# Side-chain replacements in a minibinder against serine acetyltransferase

Target, serine acetyltransferase from Actinomycetota: MSTSWERWKADRAVYPPRAWLSEPGYWAVWVYRFGAWTLEPDGARVAKRLLWPAAFALHVFMKAFVSIEIPFTCDIGPGFRVFHQGTIVLGGGIRIGARCRLRQGVTIGVAERGGAVPVLGDDVFLGVNAVVLGPVTIGDGATVAAGAVVMKDVEPGTVVGGVPAKVIRGRSMAASG

Starting binder: GDDDDNERAYVFRFDNEFFPGYVDFIVVFVKGDEIVARKRITVPAAKADDMSNDELVALARRQ

Co-folded model of the target and the binder:
């Protein structure tokens, strides 16, 4: 049983009907799952090595025609939703939790000097053109507003916006609150 | 306001997982609270180690 293909089943469920015709992001996520599958250490190792070049070619195609780049080394949880077409660039090795949603124009990566990759929790939303820079953690349920540039940790359940991003709404009115 | 005429740039480093001899940089240009441009540059890793943030920003502006 492949982790990547189980996650793909969950991914499909978060897209609307006919997304395979209308949302290039659907196929960009599938290409990522295929590439990530070729890097899994168990099962079908020879086939995976032979298929990796095909996965790479598909990745290049998605970059050229869809402008969505999701490195195979990312660890992205199930239910990953990428909205519409438009530039989306993820750095290698980035960790993203379950049910995250990325709008078009999102960039997630490390600072020019390198360092630890960003980590996103579960149920994170990144608005149009949001940027996440450097060794930051975005907590579960957080929202990054459109155009925001995140350079510091974001607490769970908060909404951040602006450049640099600042809290614009604190944690939800949860009972523990 | 009027003090927002200063442009700032944020530089991102992306390892190129398919071409290990290259490094990608994304430079995000902002003015005030708005992103005004996002530029991608790819350089050989040997050059990337020698480039300062200012040099990367300058290269991105020419893209």
């Amino acid at each position: 049983m492949s982790t990547s293909w189980e996650r793909w089943k969950a991914d499909r469920a978060v897209y609307p009907p006919r997304a395979w015709l209308s949302e290039p992001g659907y196929w960009a996520v599938w290409v990522y799952r295929f590439g990530a599958w070729t890097l899994e250490p168990d099962g079908a190792r020879v086939a995976k090595r032979l298929l990796w070049p095909a996965a790479f070619a598909l990745h290049v195609f998605m970059k050229a025609f869809v402008s969505i780049e999701i490195p195979f080394t990312c660890d992205i949880g199930p239910g990953f939703r990428v909205f519409h077409q438009g530039t989306i660039v993820l750095g290698g090795g980035i960790r993203i939790g379950a049910r995250c949603r990325l709008r078009q124009g999102v960039t997630i990566g490390v600072a020019e000097r390198g360092g630890a990759v960003p980590v996103l929790g579960d149920d994170v939303f990144l608005g149009v053109n949001a940027v996440v820079l450097g060794p930051v953690t975005i907590g579960d349920g957080a929202t990054v507003a459109a155009g925001a540039v995140v350079m510091k940790d974001v607490e769970p359940g908060t909404v951040v916006g602006g450049v640099p991003a600042k809290v614009i709404r604190g944690r939800s009115m949860a009972a523990s609150g | 306001g009027d003090d927002d005429d200063n442009e700032r740039a944020y530089v991102f480093r992306f390892d190129n997982e398919f071409f290990p001899g290259y490094v990608d940089f994304i430079v995000v240009f902002v003015k005030g609270d708005e992103i005004v441009a996002r530029k991608r540059i790819t350089v050989p890793a040997a050059k990337a180690d020698d480039m300062s943030n200012d040099e990367l920003v300058a290269l991105a502006r020419r893209q």

All structures and binding effects described here were predicted by computation, and none is an experimental finding.

## The first strand and its neighbor

The first mutant of the starting design was Y10H/F25I. Binder Tyr10, in the first strand, lay against target Leu133, Met151 and Val163, and Phe25, in the second, touched target Glu112. Carrying these replacements, the binder was predicted to attach less firmly, so the starting design stayed as the current lead. His10 reached only target Val149 and Met151, Ile25 made no lasting contact, and binder Val11 lost its backbone hydrogen bond to target Glu112. A polar imidazole may suit this nonpolar patch poorly, but the two effects were not separated.

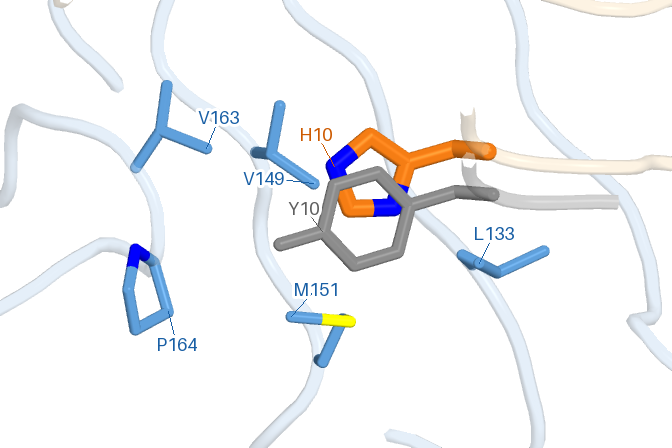
Y10H near target Leu133, Val149, Met151 and Val163, with the old side chain in gray, the new one in orange and target residues in blue. These views use one predicted model apiece and draw its polar contacts as dashes; the text follows the consensus of the predictions, so the two can differ.

Y10F/F12L removed the hydroxyl of binder Tyr10 and replaced Phe12, which rested on target Gly109, Val131 and Leu133. This mutant's predicted affinity was higher, and it became the current lead. Phe10 kept the tyrosine's partners and added target Val149, while Leu12 covered the same residues as the ring it replaced. Better nonpolar packing was a plausible cause, though neither replacement could be credited alone.

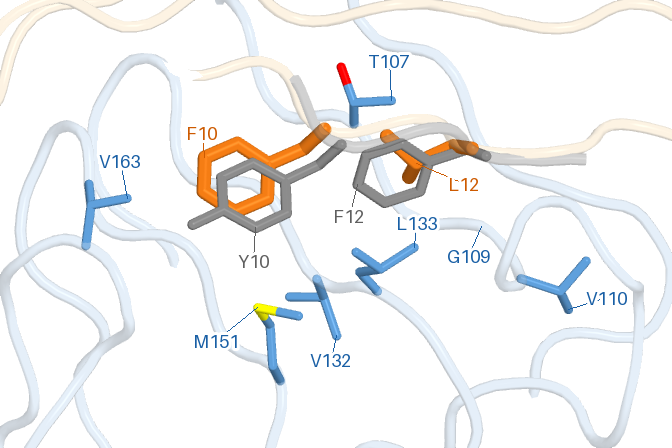
Y10F/F12L with target Gly109, Leu133, Met151 and Val163.

## The polar contacts

In F25Y/R40K, the replaced binder residues were Phe25, beside target Glu112, and Arg40 of the third strand, which formed a salt bridge with target Glu69 close to the like-charged Lys63. The pair was expected to make binding neither stronger nor weaker, and was not kept. Lys40 preserved the salt bridge, Tyr25 had no stable partner, and binder Asp49 paired with target Arg113. The contact made by position 25 appeared dispensable.

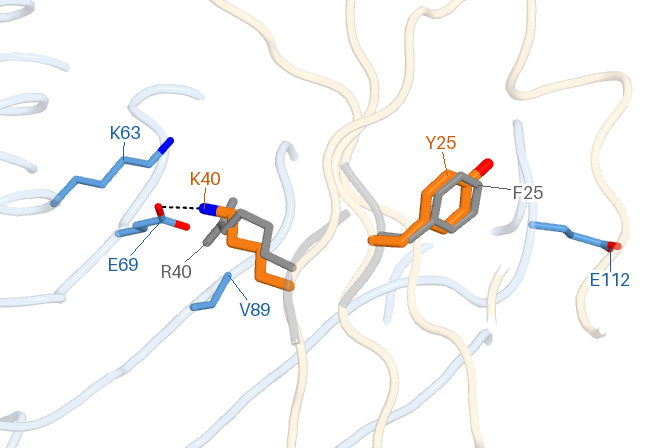
F25Y/R40K with target Lys63, Glu69, Val89 and Glu112.

R40K was then tested alone, changing only the binder arginine paired with target Glu69. Calculations indicated that it was neutral toward complex formation, and Arg40 was retained. This time Lys40 stayed near target Lys63 without bridging to Glu69, while binder Asp49 again paired with target Arg113. The bridge at position 40 may have contributed little, or its loss may have been offset.

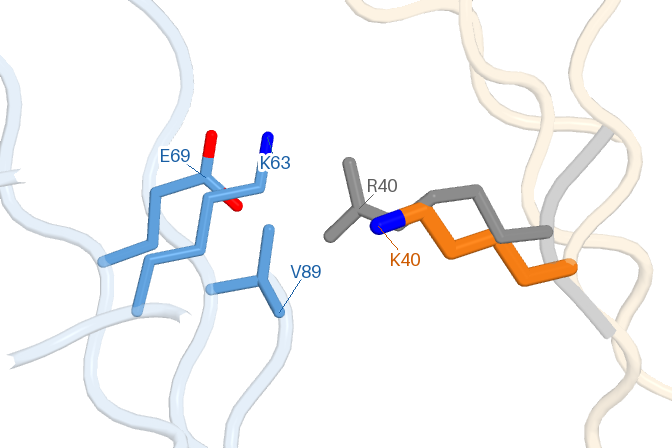
R40K with target Lys63, Glu69 and Val89.

R13Y replaced a first-strand binder arginine that touched target Val110 and Glu112 and was hydrogen-bonded, backbone to backbone, to Val110. The mutant matched the current lead in modelled binding and was set aside. Tyr13 kept that bond and lay along target Ala111, Glu112 and Arg113. A main-chain bond can survive a change of side chain, which may explain the tolerance.

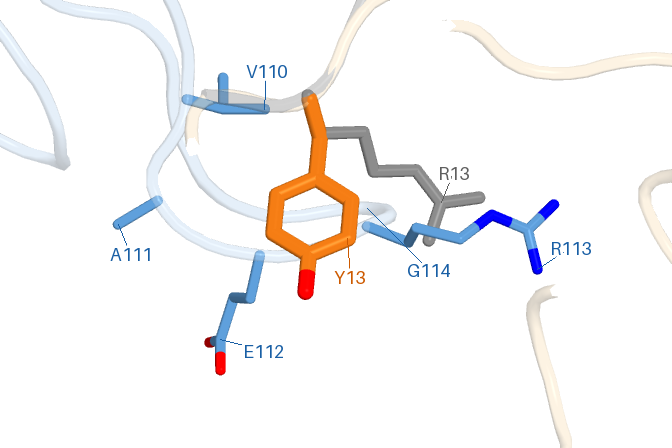
R13Y with target Val110, Ala111, Glu112 and Arg113.

R38K altered the binder's third strand, where Arg38 hydrogen-bonded to the backbone of target Gly105 and to Asn129. The mutant was computed to be a stronger binder and became the current lead. Lys38 bonded to the backbones of both residues and also to target Thr107. Its compact ammonium group probably fitted this cluster of oxygen atoms better than the broad guanidinium had. Elsewhere, binder contacts shifted from target Glu112 toward Arg113, but a similar shift had accompanied R40K without predicted benefit.

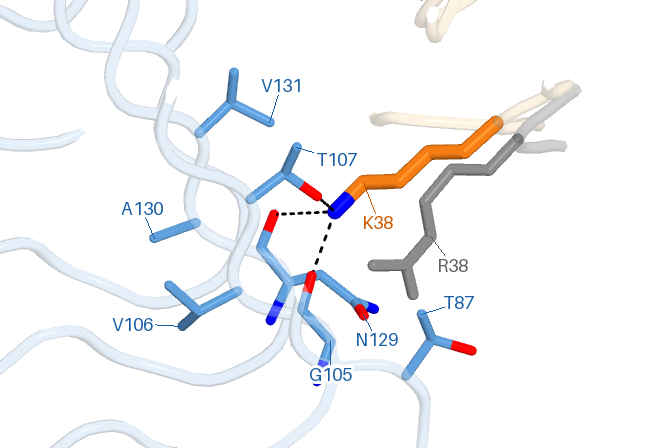
R38K with target Gly105, Thr107 and Asn129.

K38I placed a branched hydrocarbon where binder Lys38 bonded to target Gly105, Thr107 and Asn129. With this replacement the binder was predicted to hold the target less firmly, and Lys38 stayed. Ile38 made no persistent contact. An isoleucine side chain cannot donate hydrogen bonds, so the loss of this polar anchor was the likely cause.

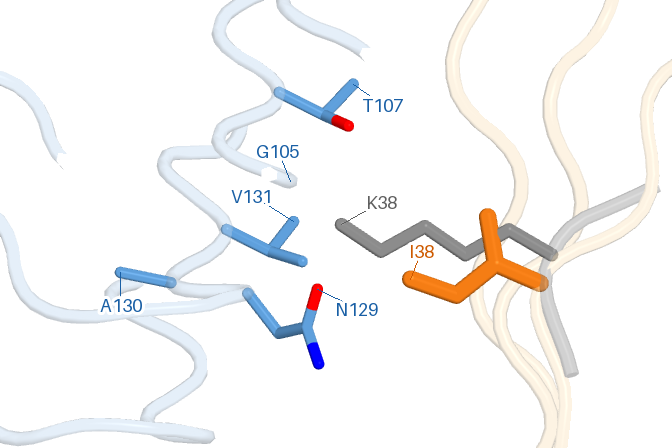
K38I with target Gly105, Thr107 and Asn129.

## The nonpolar face of the binder's sheet

F10Y/F14H restored the hydroxyl at binder position 10, where Phe10 touched target Leu133, Val149, Met151 and Val163. It also replaced Phe14, which spread over target Val89, Leu90, Gly91, Thr107, Ile108 and Gly109. Computed affinity was lower than that of the current lead, and the mutant was dropped. Tyr10 no longer reached target Val149, and His14 touched only Gly91 and Glu69, forming a hydrogen bond to the latter. That bond seemingly did not repay the lost packing, although either replacement could have contributed.

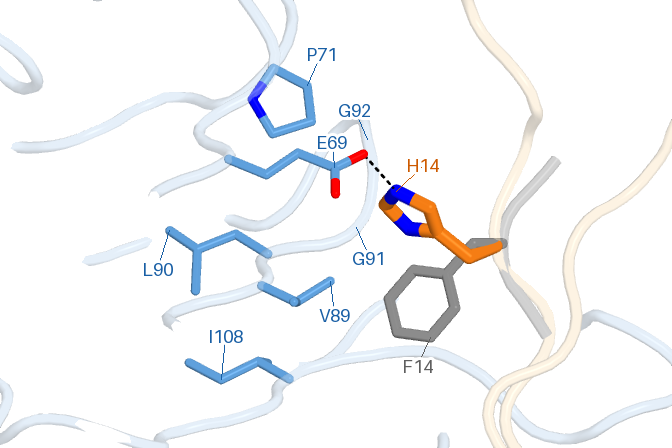
F14H with target Glu69, Val89, Leu90, Gly91 and Ile108.

R13K/V30M changed binder Arg13, which was bonded to the backbone of target Val110 and lay against Glu112 and Arg113, along with second-strand Val30, which touched target Val163. The pair was expected to make binding much weaker and was discarded. Lys13 kept the backbone bond and gained a salt bridge to target Glu112, while Met30 reached target Gly147 and Val149 instead of Val163. Binder Val28 and Ile35 lost contact with target Val131 and Gly147, respectively. The longer methionine may have disturbed its neighbors, but the contacts did not clearly explain so large a drop.

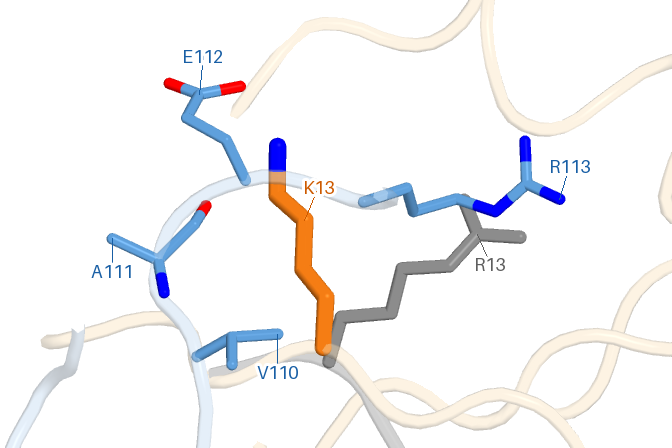
R13K with target Val110, Ala111, Glu112 and Arg113.

F10L removed the binder ring that spanned target Leu133, Val149, Met151 and Val163. Calculations indicated no real effect on complex formation, and Phe10 was retained. Leu10 touched only target Met151. The smaller footprint did not account for the unchanged result, which suggested that full coverage of this patch was unnecessary.

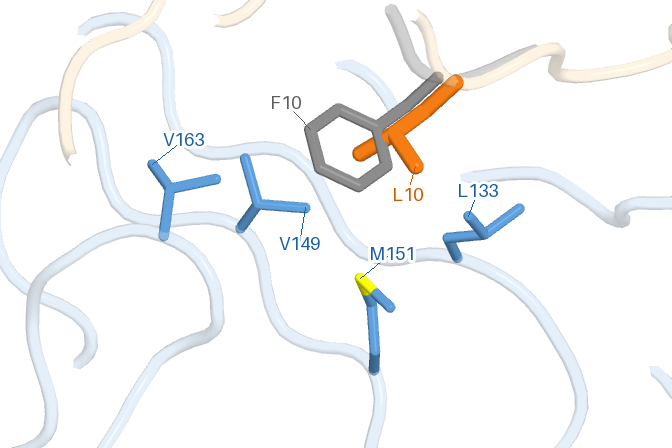
F10L with target Leu133, Val149, Met151 and Val163.

L12E/K38I replaced binder Leu12, seated on target Gly109, Val131 and Leu133, together with Lys38, the donor to target Gly105, Thr107 and Asn129. This mutant fell far short of the current lead in predicted binding and was not kept. It could not be placed reliably on the target, so no new contacts could be assigned. K38I alone had been less damaging, which implied an added cost from Glu12, probably that of bringing a carboxylate against a nonpolar surface.

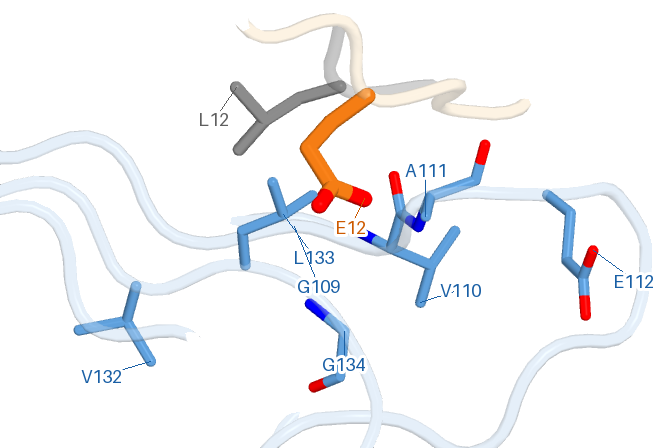
L12E, with the mutant laid onto the earlier design's pose, near target Gly109, Val110 and Leu133.

## The binder's loop and flanking positions

E17Y/R40A changed binder Glu17, a loop residue that touched and hydrogen-bonded to target Thr73, and Arg40, the partner of target Glu69. The mutant was modelled as a weaker binder than the current lead and was dropped. Tyr17 still lay against target Thr73 but made no hydrogen bond, and Ala40 had no regular contact. Losing both polar interactions, or the positive charge near target Glu69, may have been responsible.

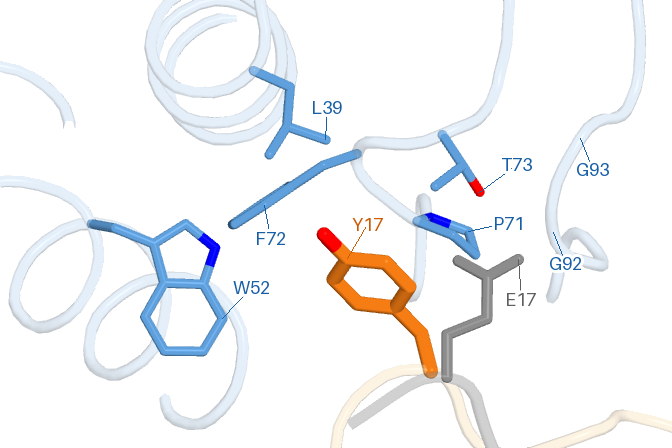
E17Y with target Pro71, Phe72, Thr73 and Gly92.

F18H replaced the binder loop residue that nestled against target Trp52, Phe56, His59 and Phe72. The binder carrying it was predicted to attach about as firmly as before, and Phe18 stayed. His18 retained target Trp52 and Phe56 while losing the other partners. A smaller, more polar ring apparently sufficed against these helical aromatics.

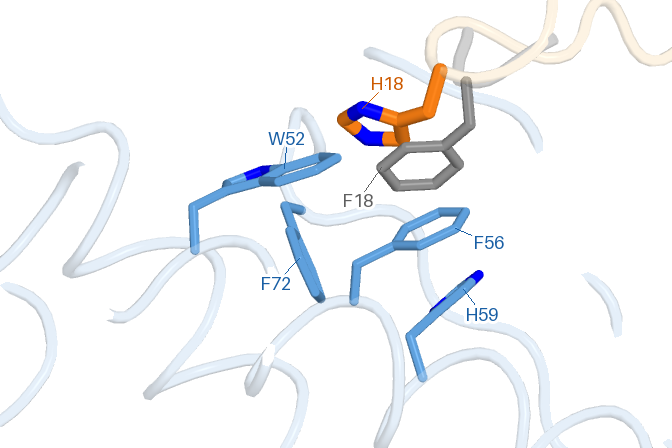
F18H with target Trp52, Phe56, His59 and Phe72.

F14R/E17P exchanged binder Phe14, which covered target Val89 to Gly91 and Thr107 to Gly109, and Glu17, which bonded to target Thr73. Predicted affinity was far lower, and the current lead was unchanged. Arg14 formed a salt bridge with target Glu69 and a hydrogen bond to the backbone of Leu90, but left the Thr107 to Gly109 stretch. Pro17 only grazed target Thr73. As with His14, new polar bonds seemed a poor trade for the phenyl ring's packing, though proline may also have strained the loop.

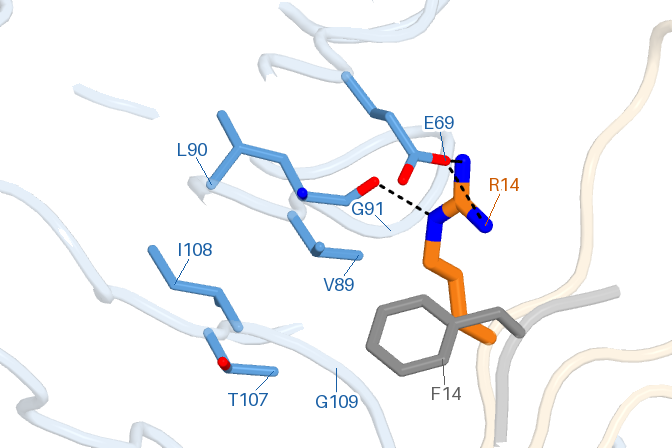
F14R with target Glu69, Val89, Leu90, Gly91 and Thr107.

E17D shortened the binder side chain bonded to target Thr73 while preserving its charge. Binding was expected to be neither stronger nor weaker, and Glu17 was retained. Asp17 made only marginal contact with target Thr73, suggesting that this hydrogen bond mattered little by itself.

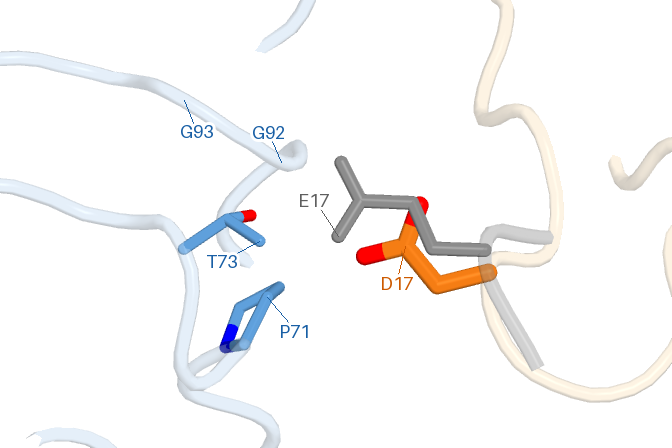
E17D with target Pro71, Thr73, Gly92 and Gly93.

F19G removed the side chain of a binder loop residue that leaned on target Phe56. Calculations indicated that the replacement was neutral toward complex formation, and it was not adopted. Gly19 made no sustained contact, while binder Glu17 picked up target Gly92. The ring was probably peripheral, since binder Phe18 also covered target Phe56.

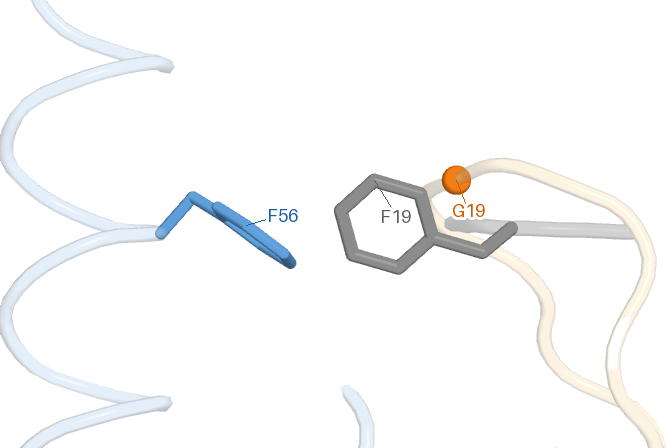
F19G with target Phe56.

E17A/R40V put small nonpolar residues in place of binder Glu17 and Arg40, the partners of target Thr73 and Glu69. In modelled binding, the mutant greatly underperformed the current lead and was rejected. Neither new residue engaged the target consistently. Because Asp17 and Lys40 had each been tolerated despite losing a bond, the charges, or the two sites together, may have mattered more than either bond. The contacts did not explain why this pair fared worse than E17Y/R40A.

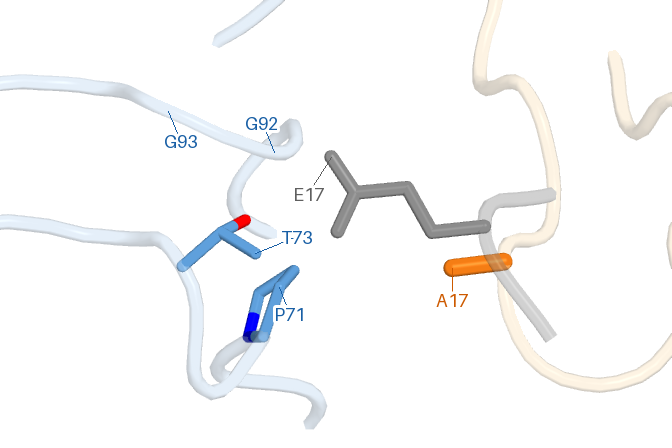
E17A with target Pro71, Thr73, Gly92 and Gly93.

## The interface as a whole

The best design carried Y10F/F12L/R38K. It was predicted to bind far better than the starting design, with a confidently modelled interface.

Final binder: GDDDDNERAFVLRFDNEFFPGYVDFIVVFVKGDEIVAKKRITVPAAKADDMSNDELVALARRQ

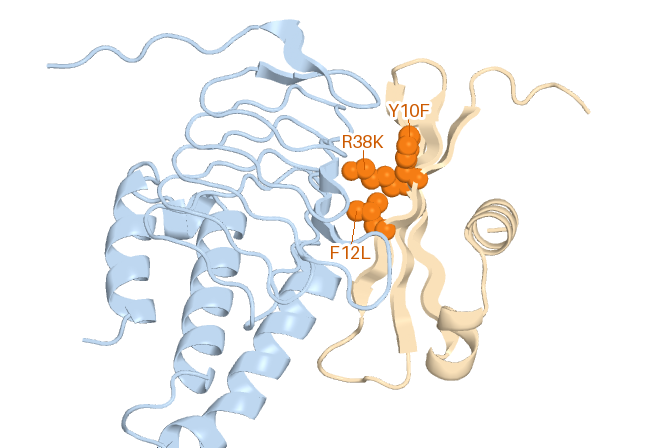
The final complex, with the target in pale blue, the binder in pale orange and the side chains of Y10F/F12L/R38K as orange spheres.

The predictions favored a nonpolar face on the binder's first strand: Phe14 over target Val89 to Gly91 and Thr107 to Gly109, Leu12 against target Val131 and Leu133, and phenylalanine or leucine at position 10 beside target Met151. Binder position 13 supplied a backbone bond to target Val110 and accepted tyrosine as well as arginine. The clearest single preference was at binder position 38, where hydrogen bonding to target Gly105, Thr107 and Asn129 appeared best served by lysine, ahead of arginine or isoleucine.

The binder's loop was more permissive, accepting histidine at position 18 and glycine at position 19. The predictions favored keeping an acidic residue at binder position 17, near target Thr73, and a basic one at position 40, near target Glu69. They disfavored removing both charges together, combining Lys13 with Met30, and placing polar or charged side chains at binder positions 12 and 14, although the evidence for each came only from double mutants.